# Reading an Interface: A Small Binder Meets a Four-Helix Bundle

Our target is a ClbS/DfsB family four-helix bundle protein from bacteria. Everything here, structures and outcomes alike, is computed rather than measured, and real binding could turn out differently from what the models predict.

The target's sequence is MTGPDPVRAEDRRVERIALRAAIEAGRARLDDALARFDDEAMLDRIDDEWTRKDVLAHLEAWERRVVDLLARLRAGDPPTDRTQTDDLNARFFARDRDRTLEDVRRGEHEAFRRLLASIEAASDEELFDGSRFAWTNGDPLADWFRGNADEHYDEHLEQLTRPARSSR

Its site combines acidic residues (E10, D11, D139, D143, E151), arginines (R13, R65, R146), small or greasy helix positions (V14, A18, A21) and aromatics (W62, W135, W144).

The binder is a 63-residue miniprotein: three helices, then a short tail rich in arginine.

The starting design reads MRRILSFSDFVREFLLQKTGRSDYSNAEIYDLLSDPEFAAEVARANFRYRRRLRRRRRRRYAF

In silico complex, binder last:
């Protein structure tokens, strides 16, 4: 008896529907927030260092990383790097700061599309069985997808909607 | 330290609070999940429920 339990398979289908709905709903909230800003406003500083464009590039970087995480886990090459999140974020910021708004928009849209495609291609076991990959330490990989998509977008909504800061 | 509810059982608990009914079948849950707003709401609640139970210290699932 090697197939999944039928009851567990039905639960997994329900979980997959809910995962997609949550990510798409969070995406809709992000898109709605961004639609309020024209190109000039997207280049305004909203804190000491970051513009709205910088936030969007930051979201792109983490969308791409979670897709890469799944690929690495499948290959038996889990992350071993203990680089701190703040150091990674600073590196992404420096790398992406000089990209044009058009390029960042295009790149982030592609990153999101790849994230959805990655979820579609992943098996239910890969997404929802917390024992499938040792690296996740008992948690389902779906939590990382959500943590780097809809939940991450929501964390930045307040930041994105701040009044622009005077640079001088 | 405690057992995490299956997603279907979590949805039943979520629905119990909203409707007072606790005996939803999986077929009924599928029908309700065809509404994208309900699906997103319950999934978001389940994520936060799981997060609280696991006492995760990882920042934003960074790696």
């Amino acid at each position: 008896m090697t197939g999944p339990d039928p009851v567990r398979a039905e639960d997994r289908r329900v979980e997959r529907i809910a995962l997609r709905a949550a990510i798409e709903a969070g995406r809709a909230r992000l898109d709605d927030a961004l639609a309020r800003f024209d190109d000039e406003a997207m280049l305004d500083r909203i804190d000491d260092e970051w513009t709205r464009k910088d936030v969007l590039a930051h979201l792109e970087a983490w969308e791409r990383r979670v897709v890469d995480l799944l690929a690495r886990l499948r290959a038996g090459d889990p992350p071993t790097d203990r680089t701190q999140t703040d150091d990674l974020n600073a590196r992404f910021f420096a790398r992406d700061r000089d990209r044009t708004l058009e390029d960042v928009r295009r790149g982030e849209h592609e990153a999101f599309r790849r994230l959805l495609a990655s979820i579609e291609a992943a098996s239910d076991e890969e997404l929802f069985d917390g024992s499938r990959f040792a690296w996740t330490n008992g948690d389902p990989l779906a939590d990382w997808f959500r943590g780097n998509a809809d939940e991450h977008y929501d964390e930045h909504l307040e930041q994105l909607t701040r009044p622009a800061r005077s640079s001088r | 330290m405690r057992r995490i509810l299956s997603f279907s059982d979590f949805v039943r608990e979520f629905l119990l609070q909203k409707t007072g009914r606790s005996d939803y079948s999986n077929a009924e849950i599928y029908d309700l999940l065809s509404d994208p707003e309900f699906a997103a709401e319950v999934a978001r609640a389940n994520f936060r429920y799981r997060r609280r139970l696991r006492r995760r210290r990882r920042r934003r699932y960074a790696f």

How does it sit on the target? The model cannot say with confidence, so we have no trustworthy contacts to begin from. This design is our first reference, and each mutant is judged against the reference of its moment.

## The tail and the middle of helix 3

Does R50S/R58Y/F63I weaken the interaction between binder and target? R50 is in the binder's helix 3, while R58 and F63 are in its tail, and none has a dependable contact in the reference. Yes, the interaction is predicted to weaken, and the reference stays. The mutant has no reliable placement either, so the contacts cannot tell us why.

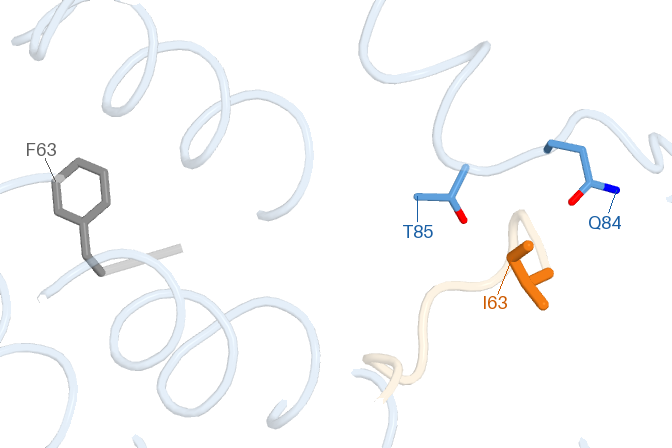
Close-up of F63I, with the old side chain gray, the new one orange and target residues Q84 and T85 blue; the old binder is laid onto the new pose. Throughout, dashed lines are the polar contacts of just the one model drawn; some don't hold up in repeat predictions, and the text doesn't count them.

Should we consider A40V a downgrade? A40 lies in helix 3, again with no contact we can trust. Yes, a downgrade by prediction, so the reference is unchanged. V40 is bulkier and greasier than alanine, but without a settled pose we cannot say what that bulk meets.

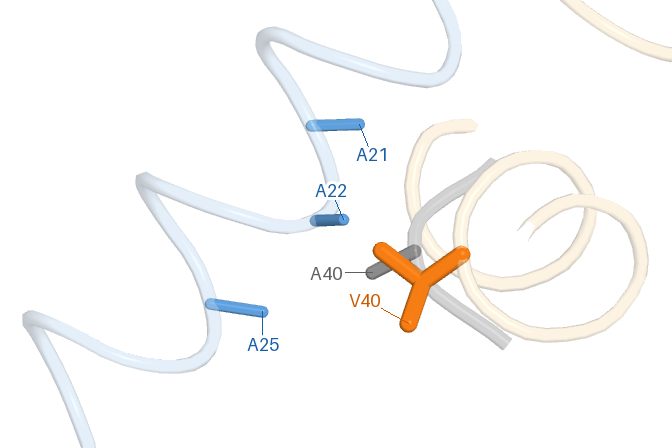
Close-up of A40V, with target residues A21, A22 and A25.

## The start of helix 1 and the end of the tail

Does S8K/A62F lose affinity for the target? S8 is in helix 1 and A62 is next to last in the tail; neither has a dependable contact beforehand. No, the mutant is predicted to gain affinity, and it becomes the reference. Now the model shows contacts. K8 lies against the target's D11 and forms a salt bridge with it, while F62 nestles among W62, T85, N148 and H152. Opposite charges in one place and aromatic surface in the other probably help, though we cannot divide the credit.

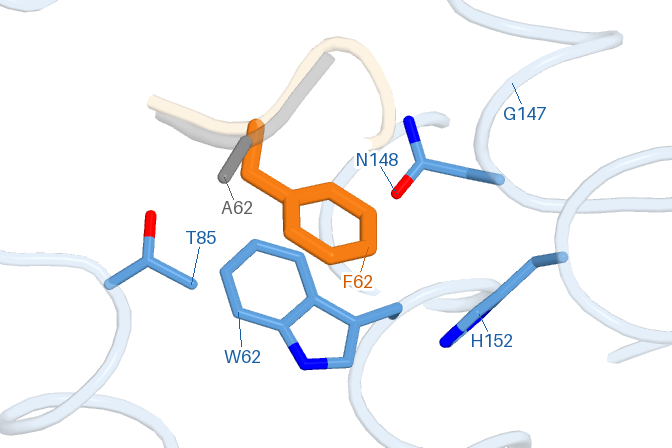
Close-up of A62F, with target residues W62, T85, G147, N148 and H152.

What of L53M: is it predicted to improve on the reference? L53 is in helix 3 and has no lasting contact with the target. Yes, an improvement is predicted, and M53 is carried forward. Yet M53 has no lasting contact either, so the interface offers no explanation.

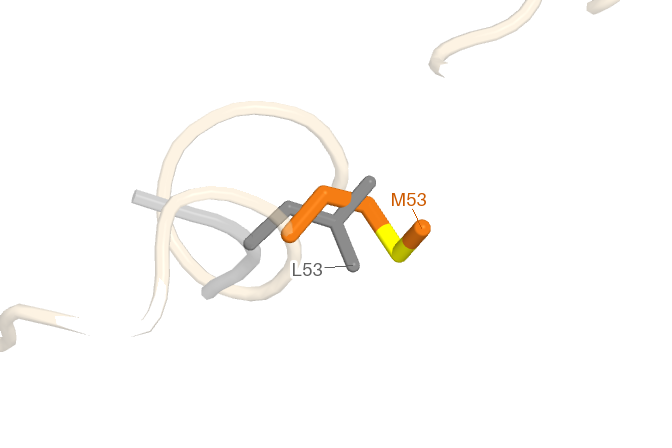
Close-up of L53M, with no target residue close enough to be drawn.

## Helix 2 and its charged neighbors

Does Y30E push the predicted affinity up or down? In helix 2, Y30 rests against the target's E10 and V14 and hydrogen-bonds to D11. Down, says the model, and the reference keeps its tyrosine. E30 still touches V14 and gains a salt bridge with R13, but it now stands near E10, another negative charge. That repulsion, with the lost bond to D11, may be the cost. Elsewhere F7 picks up V14, K8 pairs with E10, and F63 lets go of P79.

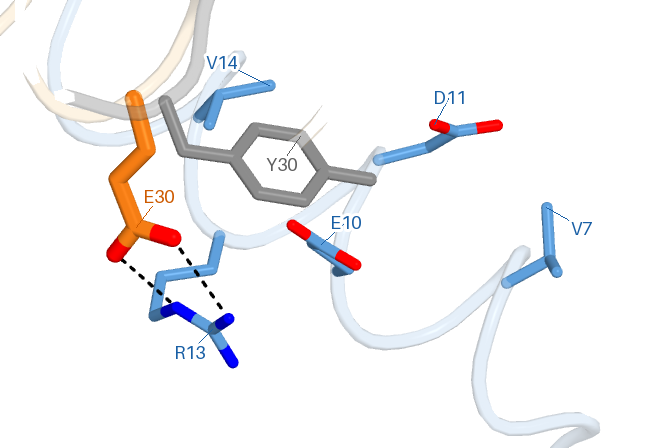
Close-up of Y30E, with target residues V7, E10, D11, R13 and V14.

Does K8L/Y30R/F62A/F63V weaken the interaction? Consider what is at stake: K8's salt bridge with D11, Y30's contacts with E10, V14 and D11, and F62's place among W62, T85, N148 and H152. F63, for its part, packs against R65, V66, L69, P79 and W135, and its backbone hydrogen-bonds to R65. Yes, the predicted weakening is large, and the reference stands. No confident pose survives. Losing two aromatic rings from the tail is a likely contributor, but four substitutions came together.

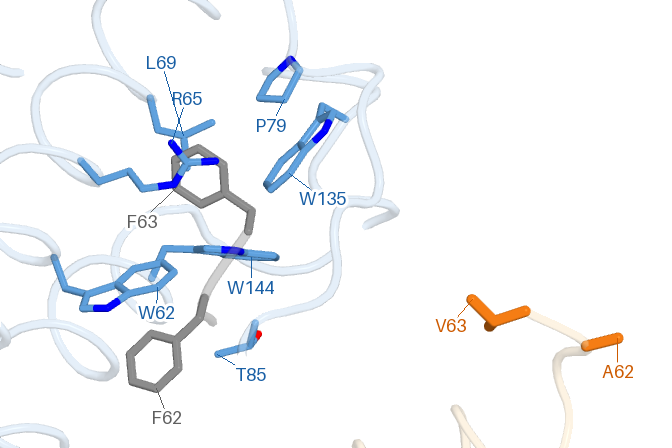
Close-up of F63V and F62A, the variant laid onto the earlier design's pose, with target residues W62, R65, L69, P79, T85, W135 and W144.

Now pair two helices: is Y30E/R44D a downgrade? Y30 has the contacts we have just met, and R44, in helix 3, sits near the target's R29, like charge by like charge. Yes, it is predicted to be a downgrade, and the reference remains. D44 does win a salt bridge with R146, and E30 one with R13. But E30 is near E10, D44 is near E151, and R48 loses its salt bridge with E151, while F7 gains V14. The new repulsions may outweigh the new attractions.

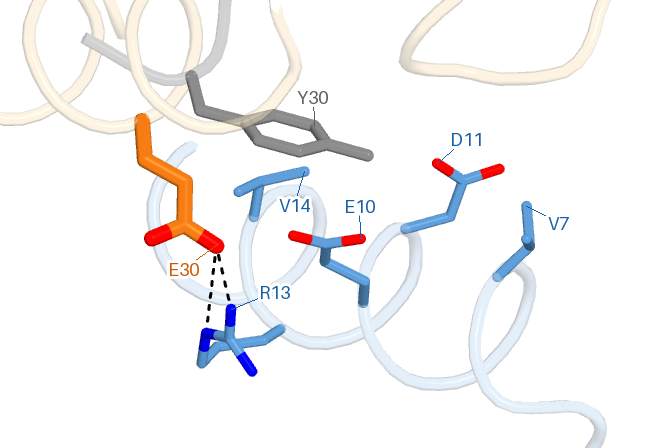
Close-up of Y30E, with target residues V7, E10, D11, R13 and V14.

## The face of helix 3

Does F47R/R50H/R54K/F63Q lose affinity? F47 lies across D143, R146 and E151 of the target. R50 touches P140 and pairs with D143, R54 touches D139 and pairs with both D139 and D143, and F63 fills its greasy pocket as before. Yes, a large loss of affinity is predicted, and the reference holds. No dependable pose is left. Trading aromatic F63 for a polar glutamine probably hurts, but this mutant cannot isolate it.

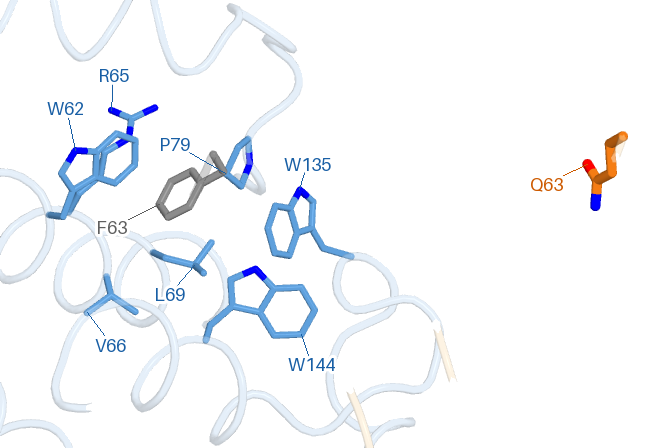
Close-up of F63Q, the variant laid onto the earlier design's pose, with target residues W62, R65, V66, L69, P79, W135 and W144.

Suppose R44D stands alone, removing R44 from the neighborhood of the target's R29. Is it predicted to be an improvement? No, a large step backward, so the reference keeps R44. The pose becomes unreliable, and the contacts do not explain why. Notice that the same substitution alongside Y30E gave a smaller predicted loss: its effect depends on its surroundings.

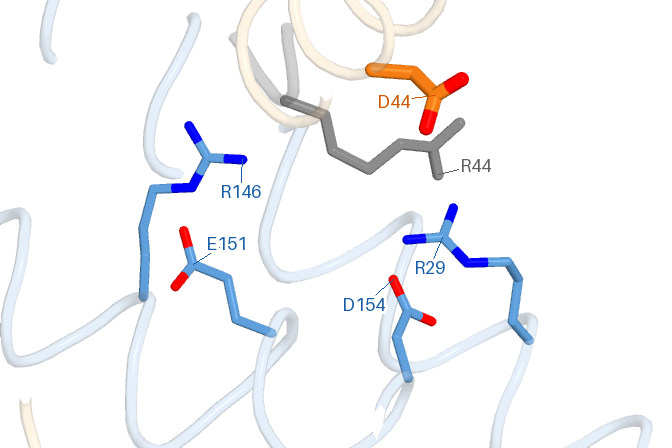
Close-up of R44D, with target residues R29, R146, E151 and D154.

And A40I, up or down? In the present reference A40 packs against the target's A21, small residue to small residue. Down, and by a wide margin in the model; A40 stays. No confident pose remains. Isoleucine may be too bulky for this particular arrangement.

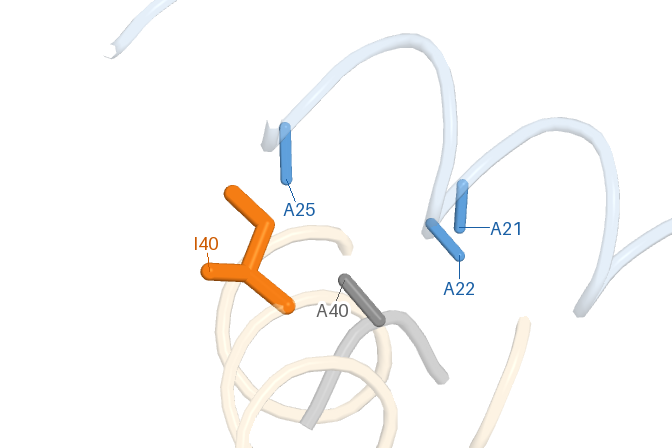
Close-up of A40I, with target residues A21, A22 and A25.

Does Y30E/A43G/R44D weaken the interaction? Y30 still touches E10, V14 and D11, and R44 is still near R29. A43, also in helix 3, packs on A18, and its backbone hydrogen-bonds to R146. No, the interaction is predicted to tighten, and all three substitutions enter the reference. The binder shifts. D44 pairs with R146, G43 just grazes V14 and A18, and E30 remains near E10. F7 trades E15 for D11 and V14, and the backbone of L33 bonds to R13, while K8's salt bridge with D11 and A40's packing on A21 disappear. Since Y30E/R44D without the glycine was predicted to be worse, A43G makes the difference in this setting, perhaps because its small size lets the helix settle differently.

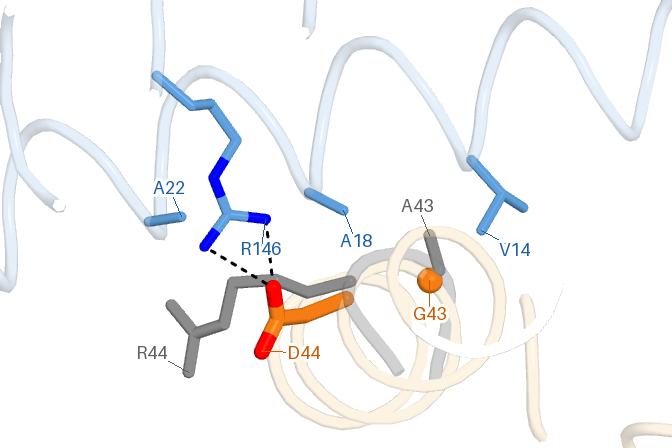
Close-up of R44D and A43G, the old binder laid onto the new pose, with target residues V14, A18, A22 and R146.

## Helix 3 with more distant positions

Is S6P/Q17R/A40I/R57S a downgrade? S6, Q17 and R57 have no lasting contact with the target, and A40 now only brushes I17, A18 and A21. No, the prediction is an upgrade, and the whole set is carried forward. I40 packs on A21, while A39 loses I17. The other three new residues still make no lasting contact. Isoleucine may suit the shifted pose better than it suited the older one, but its three companions leave that open.

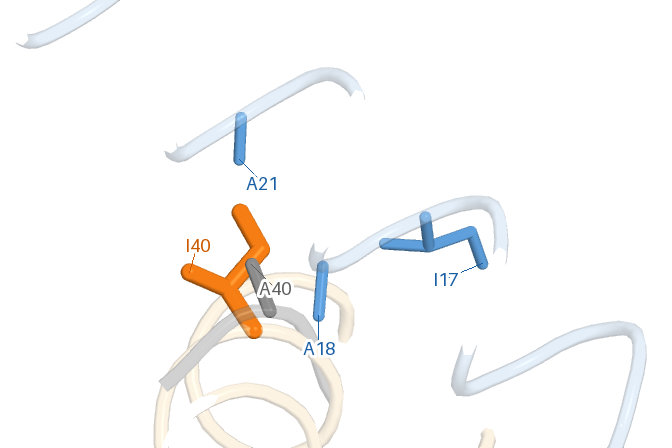
Close-up of A40I, with target residues I17, A18 and A21.

Does D44A/R51A/R60M lose affinity? Each old residue holds salt bridges: D44 with R146, R51 with D143 and E151, and R60, in the tail, with D139. Yes, a large loss is predicted, and the reference stays. The pose is no longer dependable. Removing three charged partners at once is a plausible cause, though we cannot rank them.

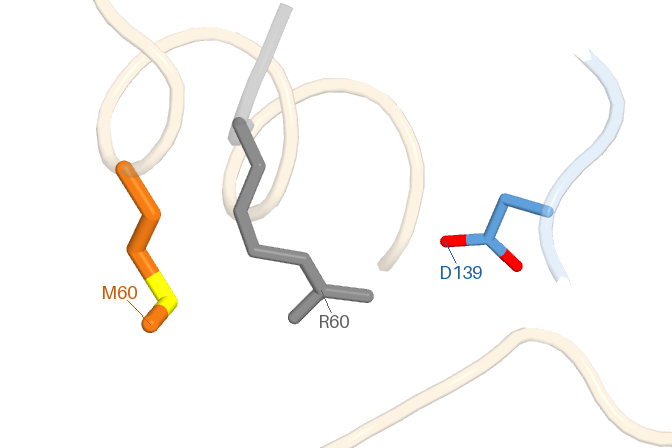
Close-up of R60M, with target residue D139.

Is T19V/I40A/D44R predicted to improve matters? T19 in helix 1 has no lasting contact, I40 packs on A21, and D44 pairs with R146. No, it is a large step backward in the model, and the reference is kept. Confidence in the pose vanishes. Arginine at 44 would put a positive charge where D44 had met R146, a likely part of the trouble.

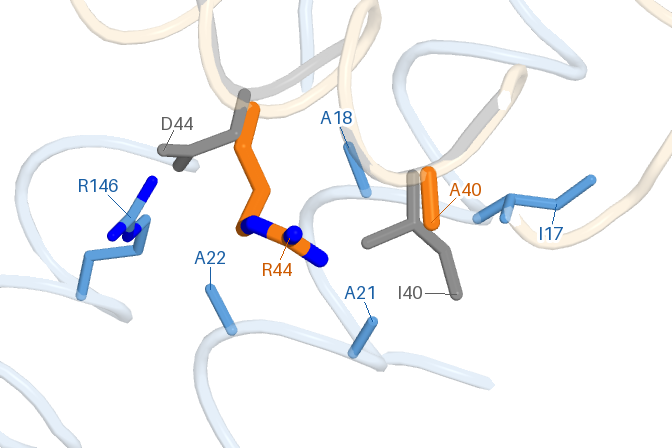
Close-up of D44R and I40A, the variant laid onto the earlier design's pose, with target residues I17, A18, A21, A22 and R146.

## From helix 3 back to the tail

Which way does N46L/F47L/R51E/F63D push affinity? N46 lightly touches E15; F47 packs on A142, D143 and R146; R51 pairs with D143 and E151. F63 packs on R65, L69, P79, W135 and W144, with its backbone bonded to R65. Down, by a large predicted margin, so nothing is carried forward. No trustworthy pose remains. R51E sets a negative charge where the target is already negative, one probable fault among four substitutions.

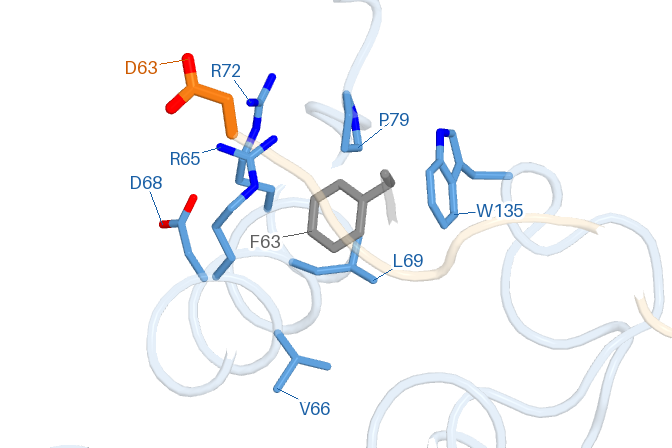
Close-up of F63D, the variant laid onto the earlier design's pose, with target residues R65, V66, D68, L69, R72, P79 and W135.

Does N46D/F62Y weaken the interaction? N46 has its light touch on E15, and F62 packs on W62, N148 and H152. Yes, strongly, according to the prediction, and the reference is unchanged. The pose shifts: D46 sits near the like-charged E15, and Y62 keeps only W62. Away from these sites, F47 loses A142 and Y61 loses D139. Repulsion at E15 may contribute, but the two substitutions cannot be separated.

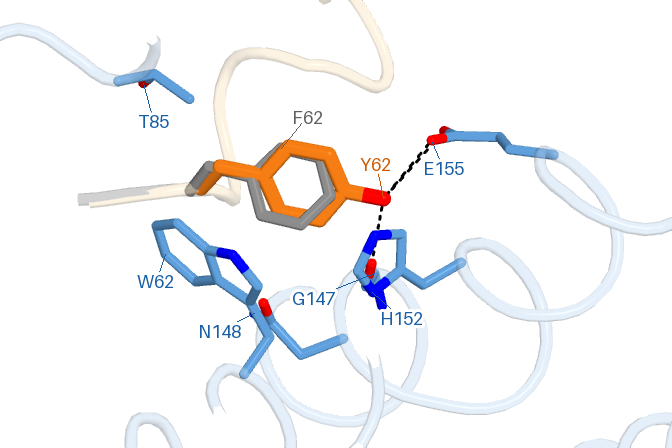
Close-up of F62Y, with target residues W62, T85, G147, N148, H152 and E155.

Is L33N/R50H/R60Q a downgrade? L33, in helix 2, packs on E10 and V14 while its backbone bonds to R13; R50 brushes E15; R60 pairs with D139. Yes, a large downgrade is predicted, and the reference remains. N33 actually gains a hydrogen bond to E10 and keeps V14 and R13, but H50 and Q60 have no lasting contact. E30 also comes near E10, and A39 regains I17. An uncharged glutamine cannot replace the salt bridge to D139, which may be part of the cost.

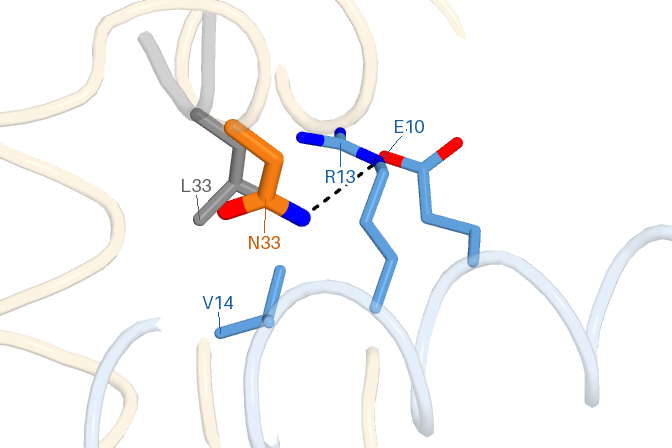
Close-up of L33N, with target residues E10, R13 and V14.

Finally, does R48E lose affinity? R48, in helix 3, has no lasting contact in the reference. Yes, some affinity is predicted to be lost, and R48 stays. E48 forms a salt bridge with R146 yet lies near E151, whose like charge may cancel the benefit.

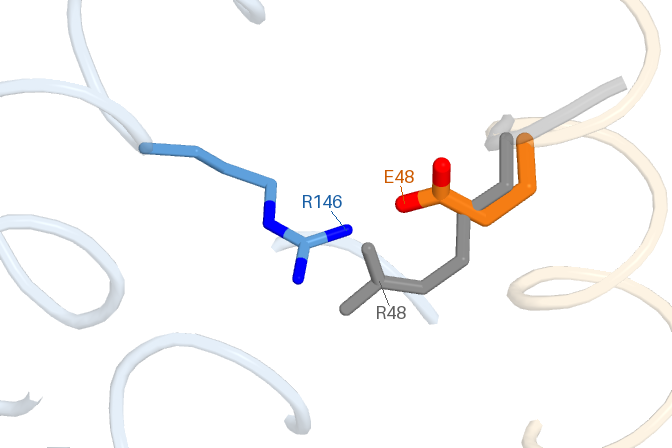
Close-up of R48E, with target residue R146.

The overall best is therefore the S6P/Q17R/A40I/R57S mutant, predicted to be far better than the starting design, with a confident interface.

Its full sequence is MRRILPFKDFVREFLLRKTGRSDYSNAEIEDLLSDPEFAIEVGDANFRYRRRMRRRSRRRYFF

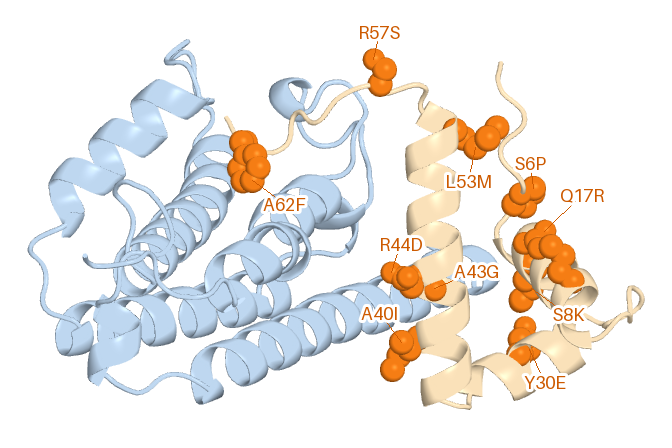
The whole final complex, target pale blue and binder pale orange, with the side chains that differ from the start as orange spheres.

## What this target wants from a binder

The predictions favor an aromatic tail. F63 sits among R65, L69, P79, W135 and W144, and every mutant replacing it, whether with isoleucine, valine, glutamine or aspartate, is predicted to be worse, though always with other changes alongside. F62 belongs by W62, N148 and H152; Y61 reaches D139, D143, W144 and N148.

They also favor positive charge facing the acidic patch: R51 toward D143 and E151, R54 toward D139 and D143, R56 and R60 toward D139. Neutral or negative replacements at 51 and 60 come only in losing combinations.

In the helices, F7, L33 and F47 supply greasy contacts, and I40 packs on A21. Position 40 depends on context, since isoleucine fails alone in an earlier pose. So does D44, which pairs with R146 but is predicted to help only alongside E30 and G43.

What should we avoid? Negative charge near E15 or E151 is a risk, and so is polarity in the tail's aromatic pocket. And a new salt bridge is no guarantee: R48E gains one and is still predicted to lose ground.